User: The target is PTS sugar transporter subunit IIB from Mediterraneibacter.

Target sequence: MQGRPVKILIACGSGIATSTLAAQGVREICEERGIEAVIQKSNMSEVMSKASQVDIVFTTNMYREELPVPLMSVTALITGIGEEAVKKKCGDLLEEVASKI

Starting binder: SGPRISVAGARMMLLRAIGEPLGLSDEEIERSARRMARLVPPRVREVDLREAERAAAELRRRVREGWSPTELLDLAVQQFQELVRRAAQ

Computed backbone of the complex, before any changes:
């Protein structure tokens, strides 16, 4: 078991619905994998400044700059296109991150 | 003042721009459109047609440039949200 909750940043463009749906999808994955997590939301302009404060960043927008923590798109959780593959990859990445904290 | 298209029509236009080149079935595209309806505030019924056409054209351009499925999907959602945001103003 992990020692503390994984700190997750959900970064989305404008619109509350996108961040809410992405956070719900990530939360469900954490529950399925038995991973404790704390989810924080931000807009895309805040990603660089907040990335150092979290363990992992999930986005629903293209982000091309390198971050000091893992970064992954979860747009598939909203659209359903390729969702099963993204759920598996997201869960595997979260397990990896949780093992290192 | 400019020509309008329903939000549902715009959503389908953008999804078809990436879904058909990626080999997605009509059923998969339709299911995704229903999932994406959750992104639309109730008061937004229509968006600017020319803006929707420009967004679809940009998506088709990125397909031709070989952007990954992930990048295309991110861009499609981003473009759709921008159409909705502008229509909500």
């Amino acid at each position: 078991m992990q020692g503390r909750p994984v700190k997750i940043l959900i970064a989305c463009g404008s619109g509350i619905a996108t961040s809410t749906l992405a956070a719900q999808g990530v939360r469900e994955i954490c529950e399925e994998r038995g991973i404790e997590a704390v989810i924080q939301k931000s807009n895309m302009s805040e990603v660089m400044s907040k990335a150092s404060q979290v363990d992992i960043v999930f986005t629903t927008n293209m982000y091309r700059e390198e971050l000091p923590v893992p970064l992954m798109s979860v747009t598939a959780l909203i659209t359903g296109i390729g969702e099963e593959a993204v759920k598996k990859k997201c869960g595997d990445l979260l397990e990896e991150v949780a093992s290192k904290i | 003042s400019g020509p309008r298209i329903s939000v549902a029509g715009a959503r389908m236009m953008l999804l078809r721009a990436i879904g058909e080149p990626l080999g997605l079935s009509d059923e998969e595209i339709e299911r995704s459109a229903r999932r994406m309806a959750r992104l639309v505030p109730p008061r937004v019924r229509e968006v600017d047609l020319r803006e929707a056409e420009r967004a679809a054209a940009e998506l088709r351009r990125r397909v031709r440039e070989g952007w990954s499925p992930t990048e295309l999907l991110d861009l499609a959602v981003q473009q759709f949200q921008e159409l909705v945001r502008r229509a909500a103003q």

Expert: All structures and binding effects here are computational predictions, not experimental measurements.

User: What do W67Y and D74A do together? The binder's loop residue W67 rests on target M62, while D74, in helix 4, touches target N61 and hydrogen-bonds to S73 and T75.

Expert: Predicted binding is essentially unchanged, so the starting design remains the parent. Y67 still meets target M62, and A74 keeps only N61. Those hydrogen bonds may be dispensable, or the tyrosine may offset their loss.

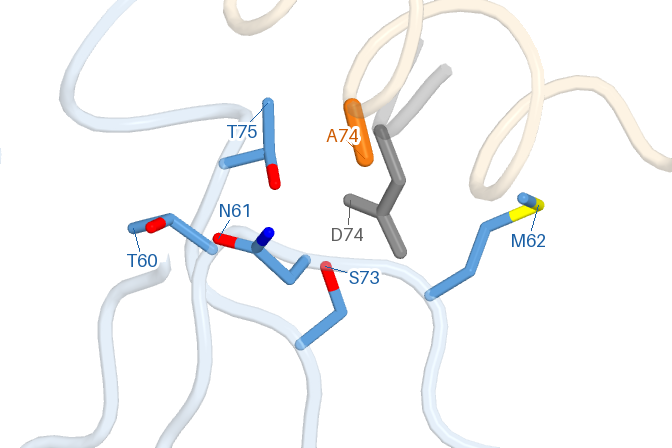
D74A near target N61, S73 and T75, with the old side chain gray, the new one orange and target residues blue. Throughout, dashed lines are the polar contacts of just the one model drawn; some don't hold up in repeat predictions, and the text doesn't count them.

User: What about R35S with E71L? Binder R35, in helix 2, hydrogen-bonds to the target's L77 backbone, touches T79 and forms a salt bridge with E83. Binder E71, in helix 4, contacts target M62 and pairs with R64.

Expert: This mutant is expected to reduce affinity. S35 hydrogen-bonds to the target's I78 backbone and L71 stays against M62, but both salt bridges disappear. Either loss could be responsible.

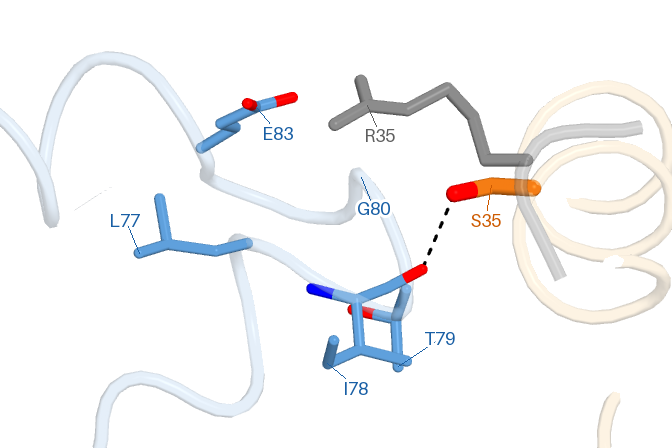
R35S beside target L77, I78, T79 and E83.

User: And R35A with D74T, replacing the binder's partners for target E83 and for S73 and T75?

Expert: Predicted binding is much weaker, with no reliable placement of the binder. Alanine cannot form arginine's polar contacts, and threonine lacks aspartate's charge, but their effects cannot be separated.

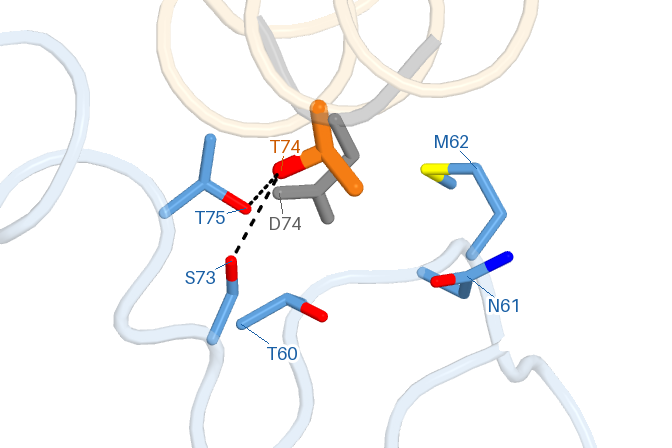
D74T near target N61, S73 and T75.

User: How does R35Q fare alone, given the arginine's contacts with target L77, T79 and E83?

Expert: It is expected to reduce affinity. Q35 still touches target T79 but loses the backbone hydrogen bond and the salt bridge. Polarity alone seems insufficient here, as glutamine lacks arginine's reach and positive charge.

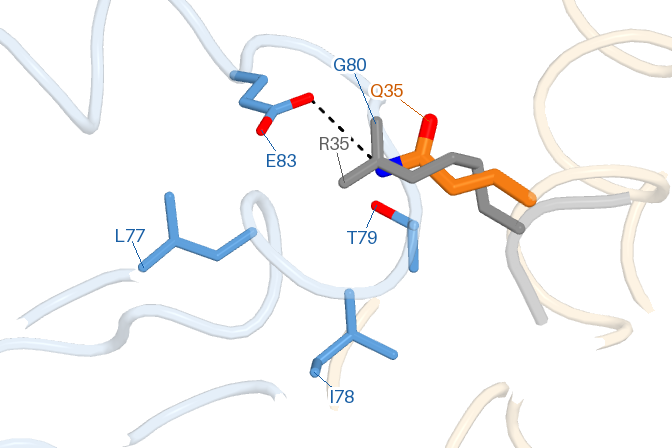
R35Q beside target L77, T79 and E83.

User: Suppose R35Y is combined with E71D, changing the residues that pair with target E83 and R64.

Expert: A large drop in affinity is predicted, and the binding pose becomes uncertain. Tyrosine removes a charge, while aspartate keeps one on a shorter side chain that may not reach target R64. Either could contribute.

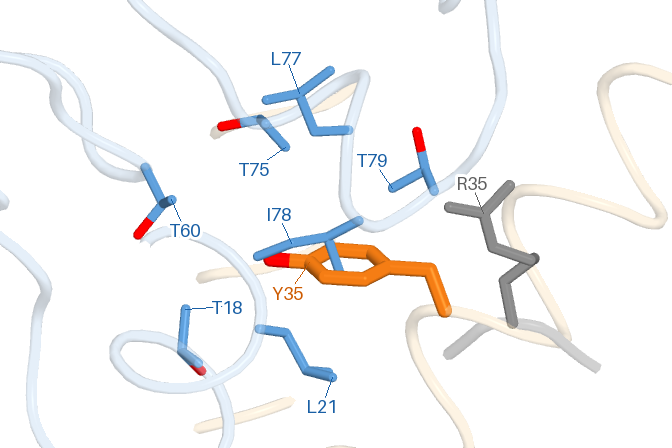
R35Y overlaid on the parent's pose, near target L21, L77, I78 and T79.

User: What happens with E30R and W67Y? E30, in binder helix 2, has no lasting target contact, and W67 lies against target M62.

Expert: Predicted binding is stronger, and this mutant becomes the parent. Y67 touches both M62 and R64 on the target, and binder D74 now reaches M62 too. R30 makes no lasting contact. Tyrosine may fit this patch better, or the charge reversal may help indirectly; neither mutation is tested alone.

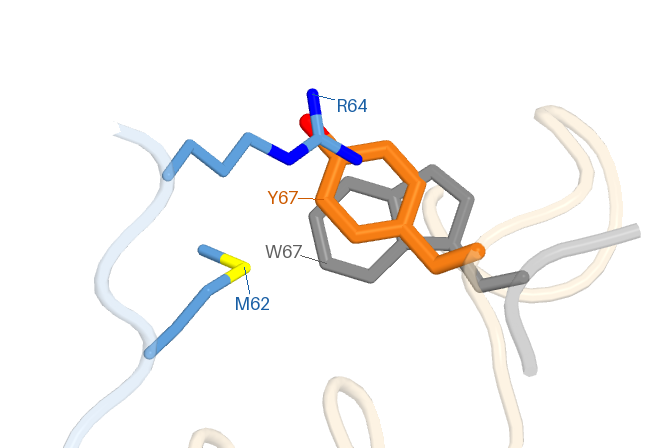
W67Y beside target M62 and R64.

User: What does G19R do? This glycine in binder helix 1 has no regular contact with the target.

Expert: It is expected to enhance affinity, so it joins the parent. R19 does not engage the target either, but binder L73 gains packing against target T75, A76 and T79. Glycine is a poor helix former, so replacing it may steady the fold, although the contacts do not establish that.

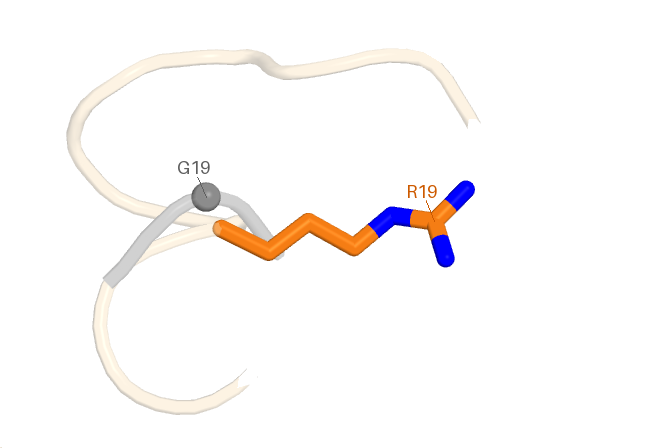
G19R, with no target residue close enough to show.

User: And V77I, where the valine in binder helix 4 sits against target T75?

Expert: Predicted binding is weaker. I77 touches target T75 and T79, but binder L73 loses target A76. The extra carbon may crowd an already snug patch.

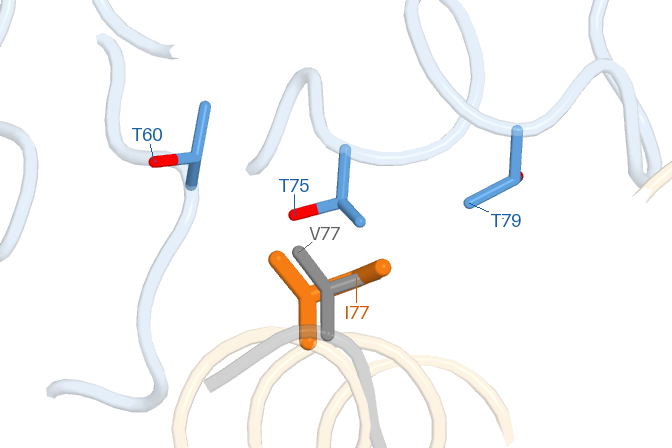
V77I near target T60, T75 and T79.

User: How about R35L with L75Y? R35 engages target L77, T79 and E83, while L75, in binder helix 4, only grazes target M62.

Expert: The pair is expected to reduce affinity. L35 keeps just T79, though binder R31 picks up target E83 and the G80 backbone. Y75 makes no lasting contact, binder Y67 loses target M62 and R64, and D74 loses M62. Both patches are disturbed, so the substitute salt bridge apparently cannot compensate.

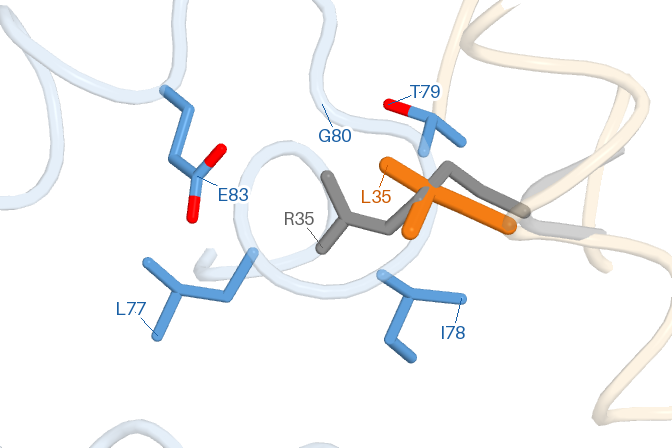
R35L beside target L77, T79, G80 and E83.

User: What about V40A, at a binder loop position with no persistent target contact?

Expert: Predicted affinity stays about the same, and the parent is retained. A40 makes no persistent contact either, so trimming this side chain probably matters little to the interface.

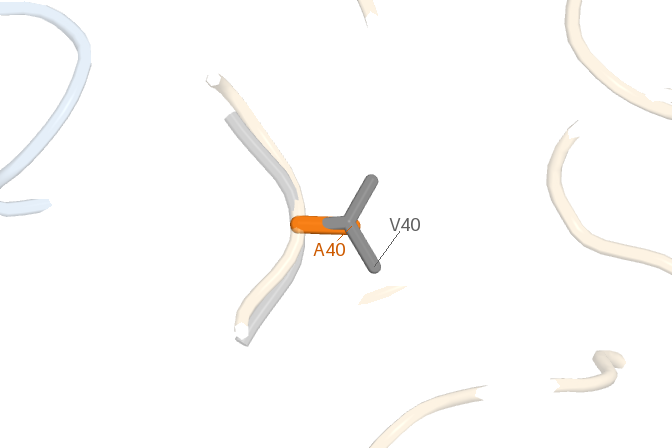
V40A, with no target residue within drawing range.

User: And L75N alone, replacing the binder leucine that brushes target M62?

Expert: Predicted binding is far weaker. N75 has no lasting target contact, and binder Y67 loses target R64, although R35 gains target G80 and the I78 backbone. These shifts hardly explain so large a drop. Leucine may support the binder's own packing and helix in a way that small, polar asparagine cannot.

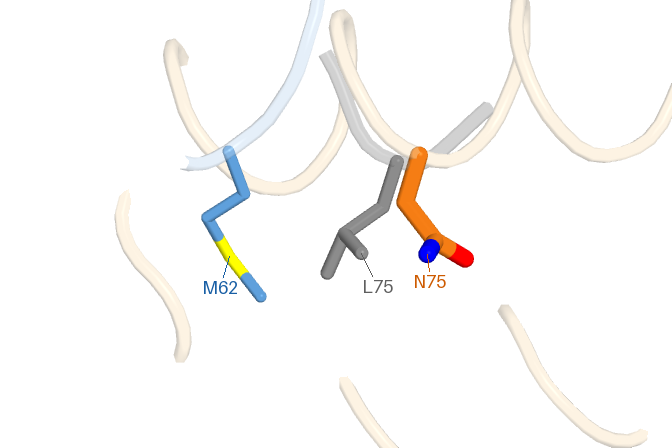
L75N near target M62.

User: What do R31Y and S32Q do in binder helix 2? R31 skims target G80, while S32 hydrogen-bonds to the target's T79 backbone and touches I81.

Expert: They are expected to reduce affinity sharply, and no dependable pose emerges. Glutamine may be too long where serine approaches the target backbone, but the tyrosine could also be responsible.

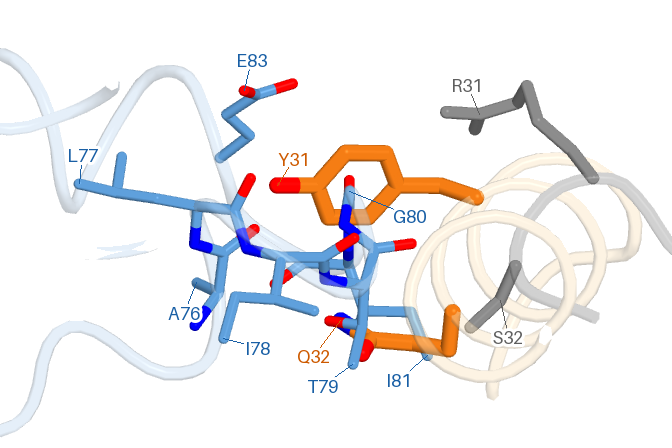
R31Y and S32Q overlaid on the parent's pose, near target T79, G80, I81 and E83.

User: How does E71T fare, given the glutamate's contacts with target M62 and R64?

Expert: A large loss of affinity is predicted. T71 keeps M62 but cannot form the salt bridge to R64. That probably matters, yet E71L also lost it in a paired mutant that suffered less. Threonine's short, branched side chain may additionally suit the helix poorly.

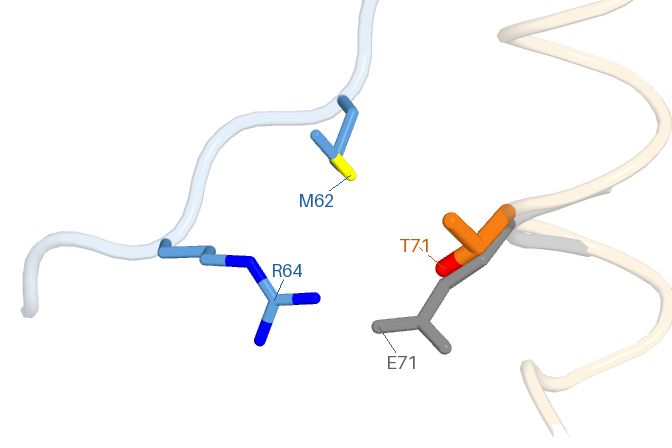
E71T beside target M62 and R64.

User: What about R35Y with R38K? Besides R35's hold on target L77, T79 and E83, R38 in the same helix touches target L21 and hydrogen-bonds to the I78 backbone.

Expert: Predicted binding is much weaker, and the pose is too uncertain to assign contacts. Both mutants containing R35Y behave this way, which casts suspicion on the tyrosine, but each carries a second mutation.

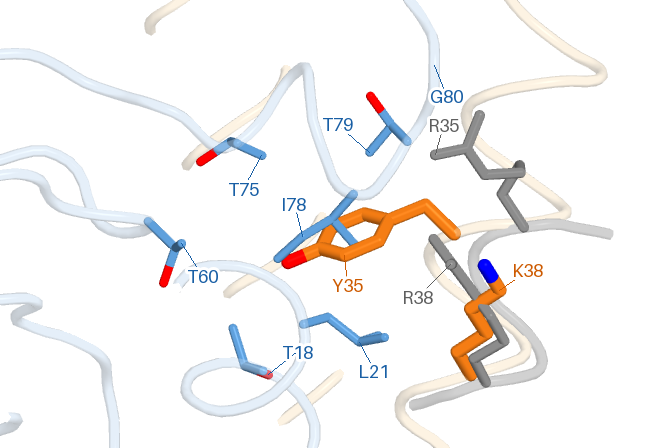
R35Y and R38K overlaid on the parent's pose, near target L21, I78 and T79.

User: And R11F? This arginine in binder helix 1 has no consistent target contact.

Expert: The mutation is expected to enhance affinity and is carried into the parent. F11 only grazes target T79, but binder L15 now meets target I81, and R35 adds packing and a backbone hydrogen bond with target I78. Meanwhile, binder R38 loses target L21 and I78, and L39 loses I78. The nonpolar ring may help the neighboring side chains settle around this largely hydrophobic stretch.

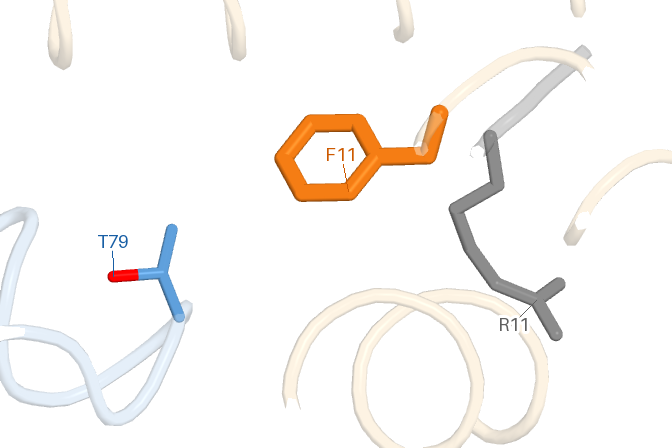
R11F near target T79.

User: What happens with R35H and D74E? R35 now hydrogen-bonds to the target's L77 and I78 backbones, touches I78 and G80, and pairs with E83. D74 contacts target N61 and M62 and hydrogen-bonds to S73 and T75.

Expert: Predicted binding is weaker, so the parent stands. H35 merely brushes target I78 and T79, and E74 keeps its contacts except the T75 hydrogen bond. Binder M36 loses target I78, while V77 gains it. Losing arginine's network is a plausible cause, consistent with R35Q, though D74E may contribute.

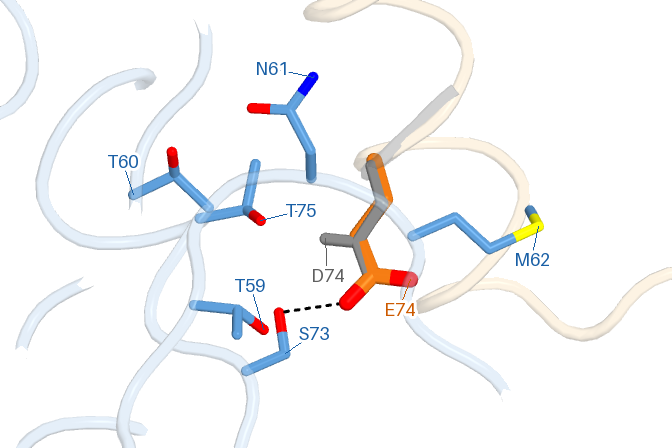
D74E near target N61, M62, S73 and T75.

User: Which design is best overall?

Expert: The one carrying R11F, G19R, E30R and W67Y. Its predicted binding is far stronger than the starting design's, and its interface is modelled with confidence.

Final binder: SGPRISVAGAFMMLLRAIREPLGLSDEEIRRSARRMARLVPPRVREVDLREAERAAAELRRRVREGYSPTELLDLAVQQFQELVRRAAQ

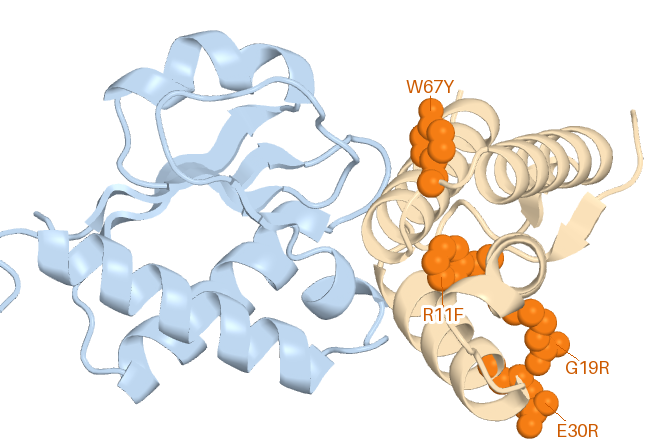
The final complex, with the target pale blue, the binder pale orange and side chains that differ from the start as orange spheres.

User: What does this target want from a binder?

Expert: The predictions favor nonpolar packing flanked by two salt bridges. One comes from binder R35, which reaches target E83 and also bonds to the L77 and I78 backbones; every mutant replacing it has weaker predicted binding. The other joins binder E71 to target R64, beside Y67, whose ring lies against target M62 and R64.

Binder L15, L24, M36, L73 and V77 cover the target's T75, I78, T79 and I81, while the small, polar S32 bonds to the T79 backbone. Binder D74 hydrogen-bonds to target S73 and T75, though its necessity is unproven. In the final model, binder F80 and V84 also meet target I16, Q78 and Q81 bond around target M62, N61, T18 and G13, and L39 contacts target A17 and L21. These positions are not tested by mutation.

Away from the main contacts, the predictions favor phenylalanine at binder position 11 and arginine over glycine at 19. They argue against replacing R35 or E71, enlarging V77 to isoleucine, enlarging positions 31 and 32 together, or exchanging L75 for asparagine, even though that leucine lies at the edge of the interface.